# Nanobody design against a Treponema PEGA domain-containing protein

The target was a PEGA domain-containing protein from Treponema, and the sequence used may represent only one domain of it. The site was mostly helical, with aromatic and aliphatic side chains interspersed among serines and charged residues.

Target sequence: MKKNLSAIFFSLVLCSCATMKTEKVSLNGMVYDFYNEPVQGASVFVDGKEYCRTDVYGHFTIENKKSGFCVNLVVKKQGYETVSFTAGVSGAGNLAYIKMYSQEQLLYKAESLFSDGAVQDALSVLEHASEAGADTLSVFFQEALILCSLKEYKTAEEKLLSLLELGFDNPYIYLLLADIYQYGYVSMVPAKNYLKEFLSKISDSSVQLRYDSL

Starting nanobody (VHH) sequence: QVQLVESGGGLAQAGGSLRLSCAASGRTFSTDAMAWFRQPPGKEREFVAAGPFFLGITYYADSVKGRFTISRDNAKNTVYLQMNSLKPEDTAVYYCAASFRLFTRRPEDFDYWGQGTQVTVSS

A model of the two together, with the target as the first chain:
């Protein structure tokens, strides 16, 4: 149990000025990734202005803050999700523990959430992965699969068509589009046309059988 | 003729392990969604594990997460189910199934089925 951190505020911190002294204090932070490894060299922004960077241990310190005030923190690093939160400064010993995942780690987390049936959470994590610079094919295709599971076929289709517009030519894009039309829209002519697109790139007996049955 | 043939079932003790295999023949199944279903005694067939496998995607029923692992060897046209930490409630006939549809958990959406293999877990 983590009762030992009860004097430390995370995220939604209540700021109180009643009876507080005007002494200056520090806020210490620790930034770790999915594997609990330190995130070194992340830029720490305080109220919109870059203040410092995390050290080799993922640590940072924000000094000379008045007790009883809140600070808005944003932590950024190329290839990682951006983490934003508000921290309260009250007395000594202020500590912020921050998890900050890389784009690859976010993709793994989304897959795990999808497997667990936490479908909406998986979509949210994929959005963060995209913002962190994750591979567009990986993000959009997984989003399309998840959207199909929610029966949001129009949005899934739009994601897949965006991949084609961007120049991706992976045959599985056409296969999922065929699924959307056949099983989502129940529209067999476009489904058959998309299977034909797949077959123009890969000779596959399973897809050929499906094509012939429509 | 297209066939899916399960093997590797049998008797196990609680806490034990079994590995099921599903050998496919008659065509390649590399683009199919492959899945495992099970039918416990007196109950309807229920989903166990599946995935489209493109990009490495797989998924599991809540009841087997962390204990079962589905895997695939396209060169052997074979799908596996590694079952660890077995419980008596895992007792069922296990079926391998294939669908053209890339994402589904419903038995009625699967076009090809194996004959099933019995798994019995004693307490």
């Amino acid at each position: 149990m983590k009762k030992n951190l009860s004097a430390i505020f995370f995220s939604l911190v209540l700021c109180s000025c009643a009876t507080m002294k005007t002494e200056k204090v520090s806020l210490n932070g620790m930034v770790y990734d999915f594997y609990n490894e330190p995130v070194q060299g992340a830029s720490v922004f305080v109220d919109g202005k870059e203040y410092c960077r995390t050290d080799v241990y993922g640590h940072f310190t924000i000094e000379n803050k008045k007790s009883g005030f809140c600070v808005n923190l944003v932590v950024k690093k190329q290839g990682y999700e951006t983490v934003s939160f508000t921290a309260g400064v009250s007395g000594a010993g202020n500590l912020a523990y921050i998890k900050m995942y890389s784009q690859e780690q976010l993709l793994y987390k989304a897959e795990s959430l999808f497997s667990d049936g936490a479908v909406q959470d998986a979509l949210s994590v994929l959005e963060h992965a995209s913002e962190a610079g994750a591979d567009t094919l990986s993000v959009f295709f997984q989003e399309a699969l998840i959207l199909c599971s929610l029966k949001e076929y129009k949005t899934a289709e739009e994601k897949l068509l965006s991949l084609l517009e961007l120049g991706f030519d992976n045959p599985y894009i056409y296969l999922l589009l065929a699924d959307i039309y056949q099983y989502g829209y129940v529209s067999m002519v476009p489904a058959k046309n998309y299977l034909k697109e797949f077959l123009s790139k890969i000779s596959d007996s399973s897809v050929q059988l499906r094509y012939d049955s429509l | 003729q297209v066939q899916l043939v399960e093997s590797g079932g049998g008797l196990a003790q609680a806490g034990g392990s079994l590995r099921l295999s599903c050998a496919a023949s008659g065509r390649t199944f590399s683009t199919d969604a492959m899945a495992w279903f099970r039918q416990p005694p007196g109950k309807e067939r229920e989903f166990v594990a599946a995935g489209p496998f493109f990009l490495g995607i797989t998924y599991y029923a809540d009841s087997v997460k962390g204990r079962f692992t589905i895997s695939r060897d396209n060169a052997k046209n074979t799908v596996y189910l590694q079952m660890n930490s077995l419980k008596p409630e895992d007792t069922a006939v296990y079926y391998c199934a294939a669908s053209f549809r890339l994402f589904t958990r419903r038995p009625e959406d699967f076009d090809y089925w194996g004959q099933g293999t019995q798994v019995t877990v004693s307490s």

Numbering is sequential along each chain and follows no antibody scheme. In the starting model, the binder's CDR1 met target S206, F198 and V207, its CDR2 lay around target F141, and its CDR3 reached target F114, L175, D179 and R210. Framework residues contacted target S115 and D116.

Every structure and every effect on binding described here was computed by a model that predicts and scores interfaces, and none was measured. Each variant was compared with its parent, the best design up to that point.

## 1. Position 32

Changing D to Y at position 32 in CDR1 made predicted affinity fall sharply. The aspartate had formed a hydrogen bond with target S206, whereas the variant could not be placed reliably on the target. A short carboxylate is a good partner for a serine hydroxyl, and the much longer tyrosine probably could not reproduce that geometry. The parent was kept.

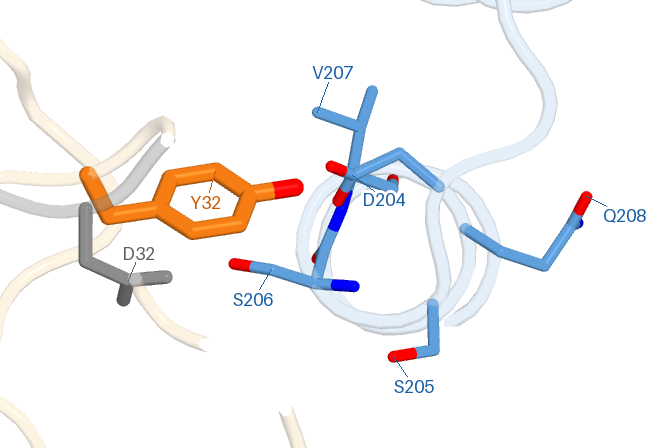
D to Y at position 32, overlaid on the parent's pose near target S206, with the old side chain gray, the new one orange and target residues blue. Here and below, any dashes link polar atoms that lie close in one sampled model; the text goes by what most predictions agree on, which may be fewer bonds.

## 2. Position 30

With S to H at position 30 in CDR1, the variant scored below the parent. The serine had only grazed target Y172 and D204, yet the histidine left the binding pose uncertain. There may have been little room for a ring beside those residues. The mutation was dropped.

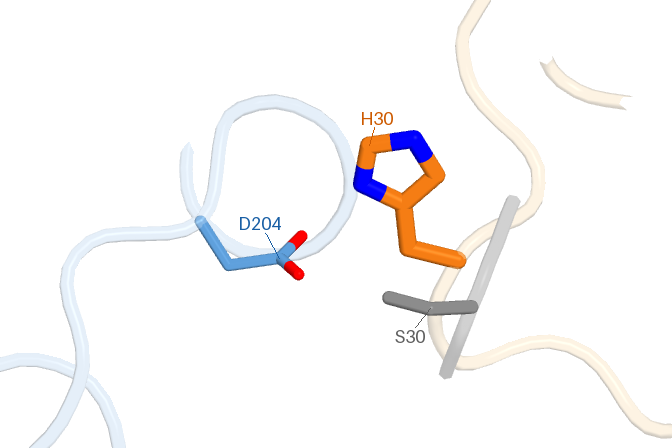
S to H at position 30, with target D204.

## 3. Position 103

The CDR3 mutation F to Y at position 103 left computed binding about level. Phenylalanine had rested against target F114 and S149, while tyrosine made only glancing contact with target L145 and S149. The added hydroxyl appeared to be tolerated without offering any advantage, and phenylalanine stayed.

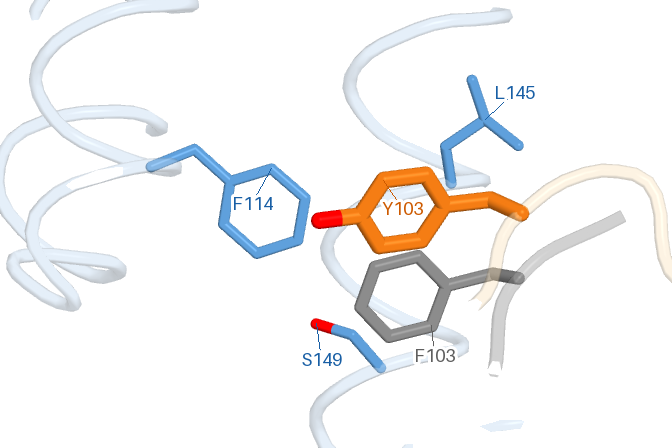
F to Y at position 103, among target F114, L145 and S149.

## 4. Position 100

Replacing F with H at position 100 in CDR3 gave a variant inferior by the score. The phenyl ring had lain against target R210, and no dependable pose emerged with histidine. An arginine offers a hydrocarbon stem and a flat charged head, which a smaller, more polar ring may have covered less well. The parent remained in place.

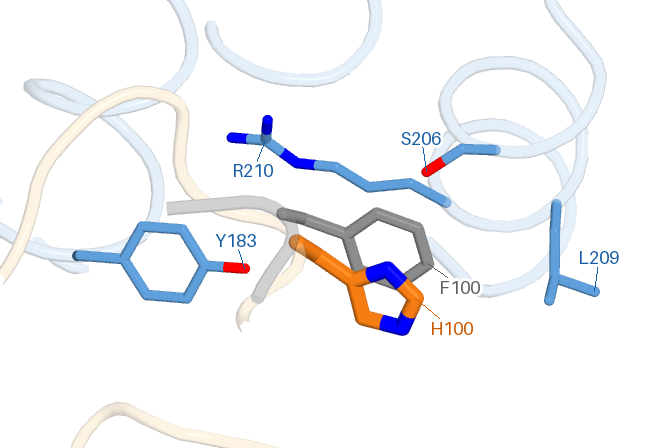
F to H at position 100, near target Y183 and R210.

## 5. Positions 30, 54 and 112

This variant combined S to F at position 30, F to M at position 54 and Y to W at position 112, and it scored far below the parent. In the parent, S30 had skimmed target Y172 and D204, F54 in CDR2 had nestled against target F141, N170 and Y172, and Y112 in CDR3 had no persistent contact.

The variant's placement was unresolved. Lost aromatic packing at position 54 and crowding at position 30 were both plausible causes, but could not be separated. None of the three mutations was retained.

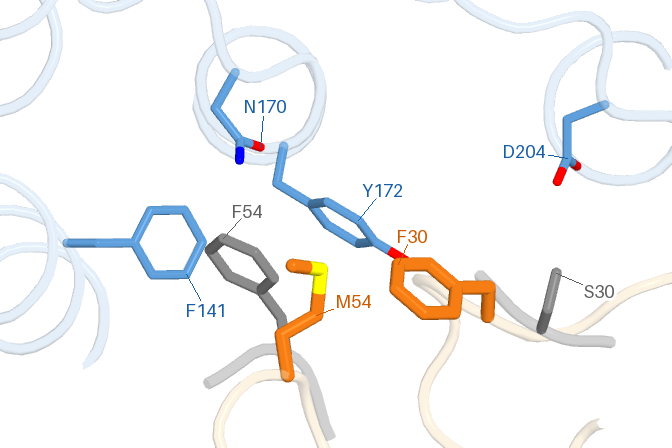
F to M at position 54 and S to F at position 30, overlaid on the parent's pose with target F141, N170, Y172 and D204.

## 6. Positions 27, 55 and 101

Computed binding went down steeply with R to T at position 27, L to T at position 55 and R to W at position 101. Binder R27 had both touched and hydrogen-bonded to target S206, L55 had contacted target S138 and F141, and R101 had leaned on target Y183.

The mutations disturbed all three CDRs at once and left no trustworthy pose. Threonine has less reach than arginine and less hydrophobic surface than leucine, but no single change could be blamed. The set was discarded.

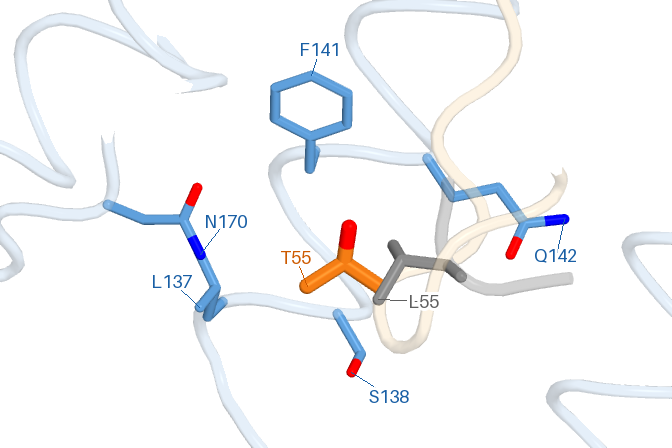
L to T at position 55, near target L137, S138 and F141.

## 7. Positions 27, 57 and 105

Together, R to H at position 27, I to G at position 57 and R to Y at position 105 were greatly inferior by the score. They replaced the arginine bonded to target S206, removed the side chain lying against target Q142, and put a ring where R105 had lightly brushed target F114 and S115.

The model could not settle on a complex. Glycine may also have loosened CDR2, although the individual effects were unknown. The parent was unchanged.

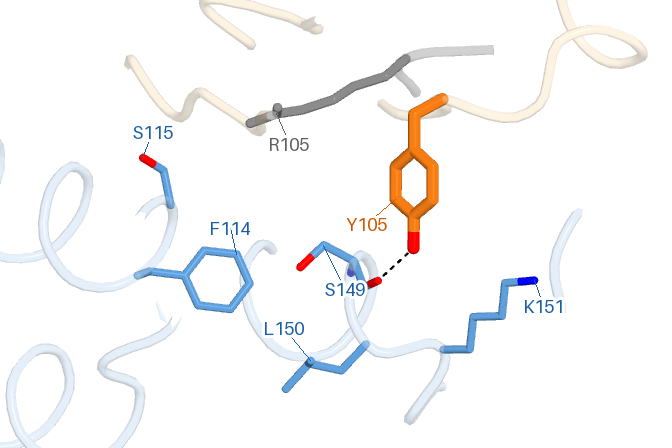
R to Y at position 105, near target F114 and S115.

## 8. Position 56

For G to M at position 56 in CDR2, predicted affinity fell a long way. The glycine had made only marginal contact with target E111, and the methionine variant had no well-defined pose. Glycine allows tight turns and close approaches, so a side chain here may have strained the loop or crowded the target. Glycine was kept.

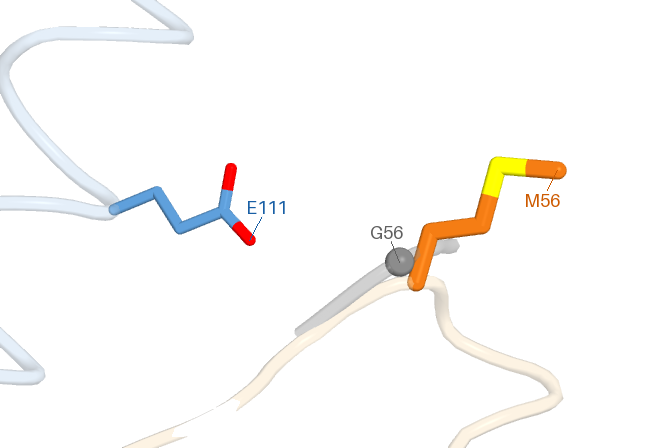
G to M at position 56, overlaid on the parent's pose beside target E111.

## 9. Position 30

The mutation S to G at position 30 scored far below the parent. The serine's light contact with target Y172 and D204 again gave way to an uncertain pose. Because both larger and smaller residues had now fared poorly, crowding could not be the whole explanation. Serine probably offered a useful combination of small size, a hydroxyl and a less flexible backbone than glycine, and it stayed.

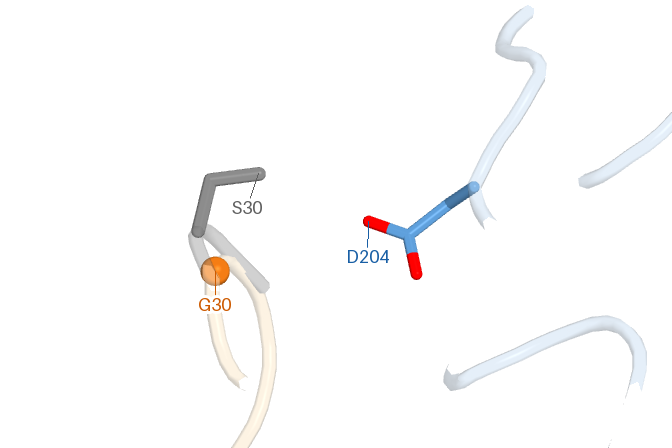
S to G at position 30, with target D204.

## 10. Position 112

With Y to M at position 112 in CDR3, predicted affinity rose. Neither residue made a lasting contact with the target. The gains appeared elsewhere: binder K65 formed a hydrogen bond to the backbone of target S112, and binder L102 came against target Y172.

Methionine may have let CDR3 settle differently, though the contacts did not reveal how. This variant became the parent.

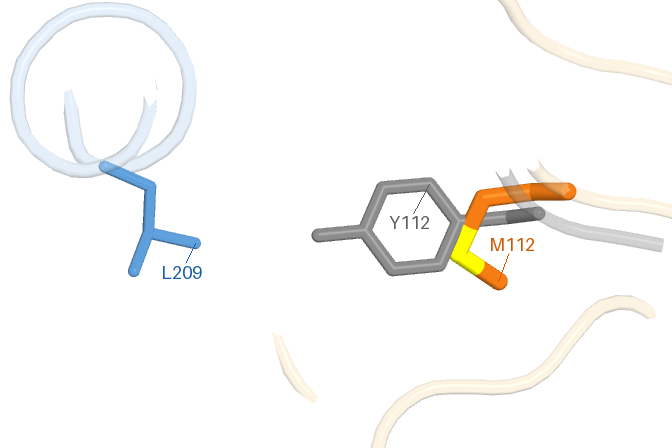
Y to M at position 112, shown with target L209.

## 11. Positions 100, 104 and 112

A variant carrying F to H at position 100, T to P at position 104 and M to Y at position 112 was far inferior by the score. Only F100, against target R210, had held a steady contact, and the variant could not be positioned with confidence.

Histidine had already scored lower on its own, and tyrosine reversed the preceding gain. Proline may have distorted CDR3, but its share was not isolated. All three mutations were dropped.

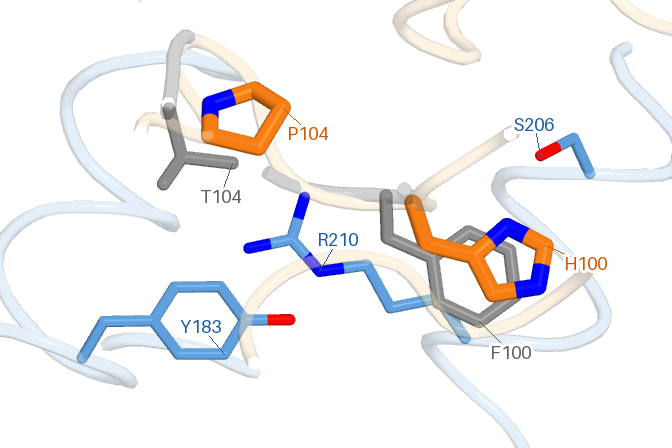
F to H at position 100 and T to P at position 104, overlaid on the parent's pose with target Y183, S206 and R210.

## 12. Position 55

Exchanging L for I at position 55 in CDR2 sent computed binding sharply down. Leucine had contacted target L137 and F141 in this parent, while isoleucine contacted target S138 and F141. Binder F103 gained contact with target L145, but binder K65 lost both its hydrogen bond to the target S112 backbone and its salt bridge with target D116.

Isoleucine branches closer to the backbone, and that difference may have shifted the binder enough to break distant polar contacts. Leucine was retained.

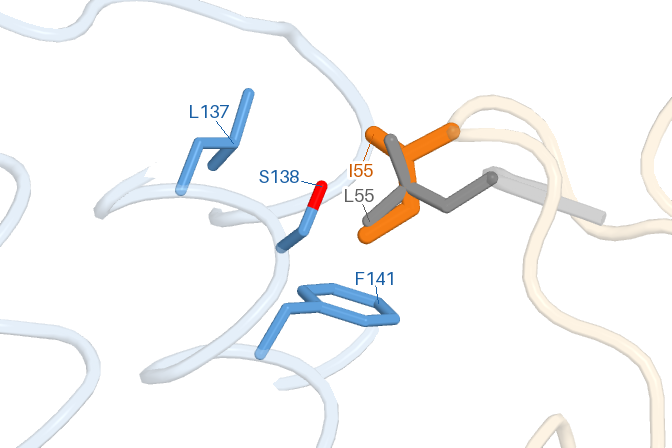
L to I at position 55, beside target L137, S138 and F141.

## 13. Position 100

Predicted affinity fell heavily for F to Q at position 100. The ring against target R210 was gone, and the glutamine variant lacked a reliable pose. Taken with the histidine result, this suggested that the position preferred a nonpolar side chain, despite its charged neighbor. The parent stood.

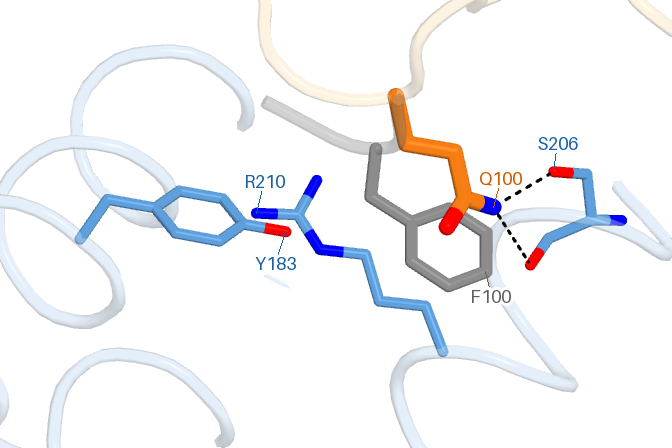
F to Q at position 100, near target Y183, S206 and R210.

## 14. Position 102

The CDR3 mutation L to P at position 102 scored far below the parent. Leucine had sat against target Y172, L175 and L176, with its backbone hydrogen-bonded to target D179. No convincing pose was found with proline, which has no backbone NH to donate and restricts the loop's shape. Either property could have undone this contact, and the mutation was not kept.

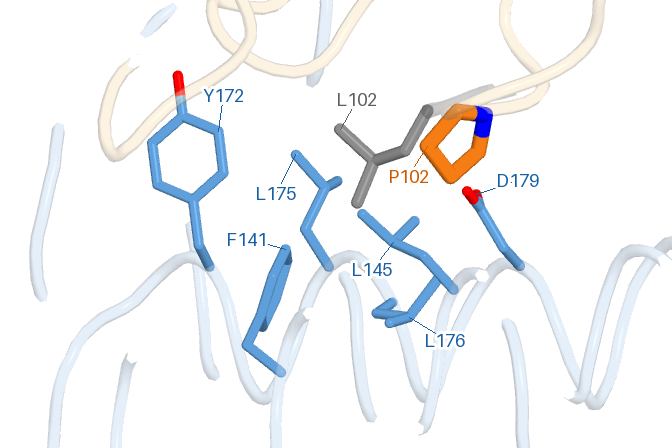
L to P at position 102, overlaid on the parent's pose among target Y172, L175, L176 and D179.

## 15. Positions 57, 100 and 102

Combining I to L at position 57, F to L at position 100 and L to V at position 102 made computed binding go up by a large margin. Position 57 exchanged contact with target L145 for target E111 and Q142. At position 100, packing against target R210 gave way to a hydrogen bond from the binder's backbone to that residue.

V102 kept the backbone bond to target D179 and the contacts with target L175 and L176. It lost target Y172 but added packing against target F141 and D179. Binder Y59 also gained contact with target S115.

All three mutations preserved hydrophobic character while changing shape, which may have let the loops seat more closely. None was tested alone, so the credit belonged to the set, which was carried forward as the new parent.

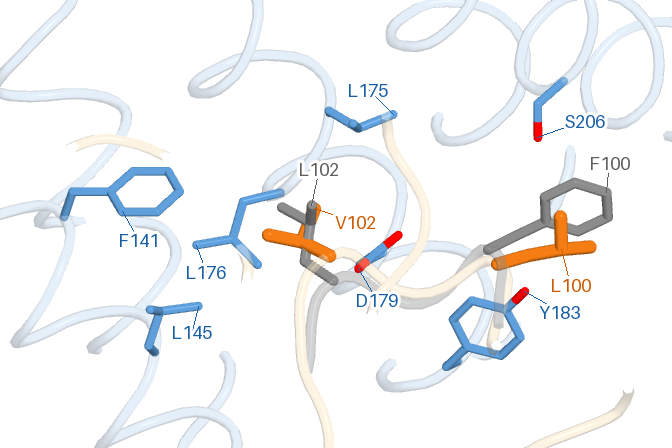
L to V at position 102 and F to L at position 100, with target F141, L175, L176, D179 and Y183.

## 16. Position 105

On its own, R to Y at position 105 in CDR3 was far inferior by the score. In this parent, the arginine hydrogen-bonded to the backbones of target F114 and S115, and replacing it left the pose in doubt. Arginine's long reach and several donors suit exposed backbone carbonyls, which tyrosine probably could not engage in the same way. Arginine stayed.

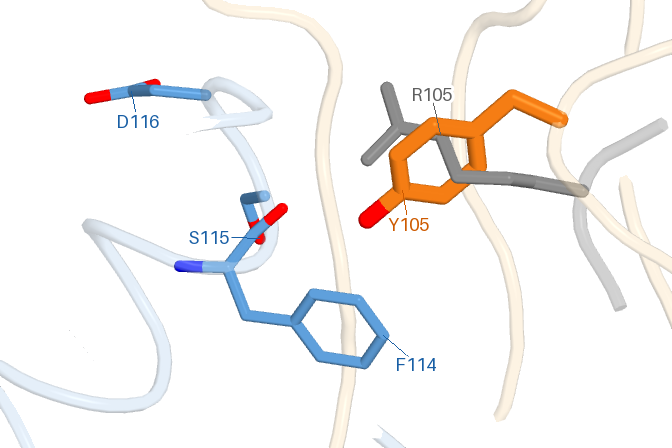
R to Y at position 105, overlaid on the parent's pose near target F114, S115 and D116.

## The final design and the target's preferences

The best design was variant 15, which differed from the start by I to L at position 57, F to L at position 100, L to V at position 102 and Y to M at position 112. Its predicted affinity was far above that of the start, although the modelled interface was only moderately confident.

Final sequence: QVQLVESGGGLAQAGGSLRLSCAASGRTFSTDAMAWFRQPPGKEREFVAAGPFFLGLTYYADSVKGRFTISRDNAKNTVYLQMNSLKPEDTAVYYCAASLRVFTRRPEDFDMWGQGTQVTVSS

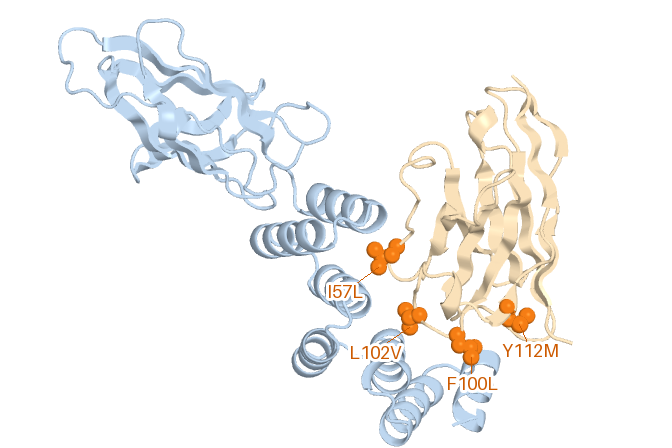
The whole final complex, with the target pale blue, the binder pale orange and the side chains that differ from the start as orange spheres.

The predictions favored a hydrophobic center in which shape mattered. Binder F54 and L55 met target F141, while V102 lay against target F141, L175 and L176 with its backbone bonded to target D179. Leucines at binder positions 57 and 100 accompanied that valine, and methionine at 112 seemed to help indirectly. Position 103 accepted either phenylalanine or tyrosine.

Around that center, the predictions favored keeping the polar contacts. Binder R27 and D32 bonded to target S206, S30 to target Y172 and D204, R105 to the target backbone at F114 and S115, and K65 to target S112 and D116. Two like-charge pairs remained untested: binder D62 near target D116, and binder R106 near target K151.

On the binder, the predictions argued against replacing S30 or enlarging G56, and against tyrosine at 32 or 105, isoleucine at 55, polar side chains at 100 and proline at 102. They favored adjusting the shapes of the hydrophobic side chains while preserving the surrounding hydrogen bonds.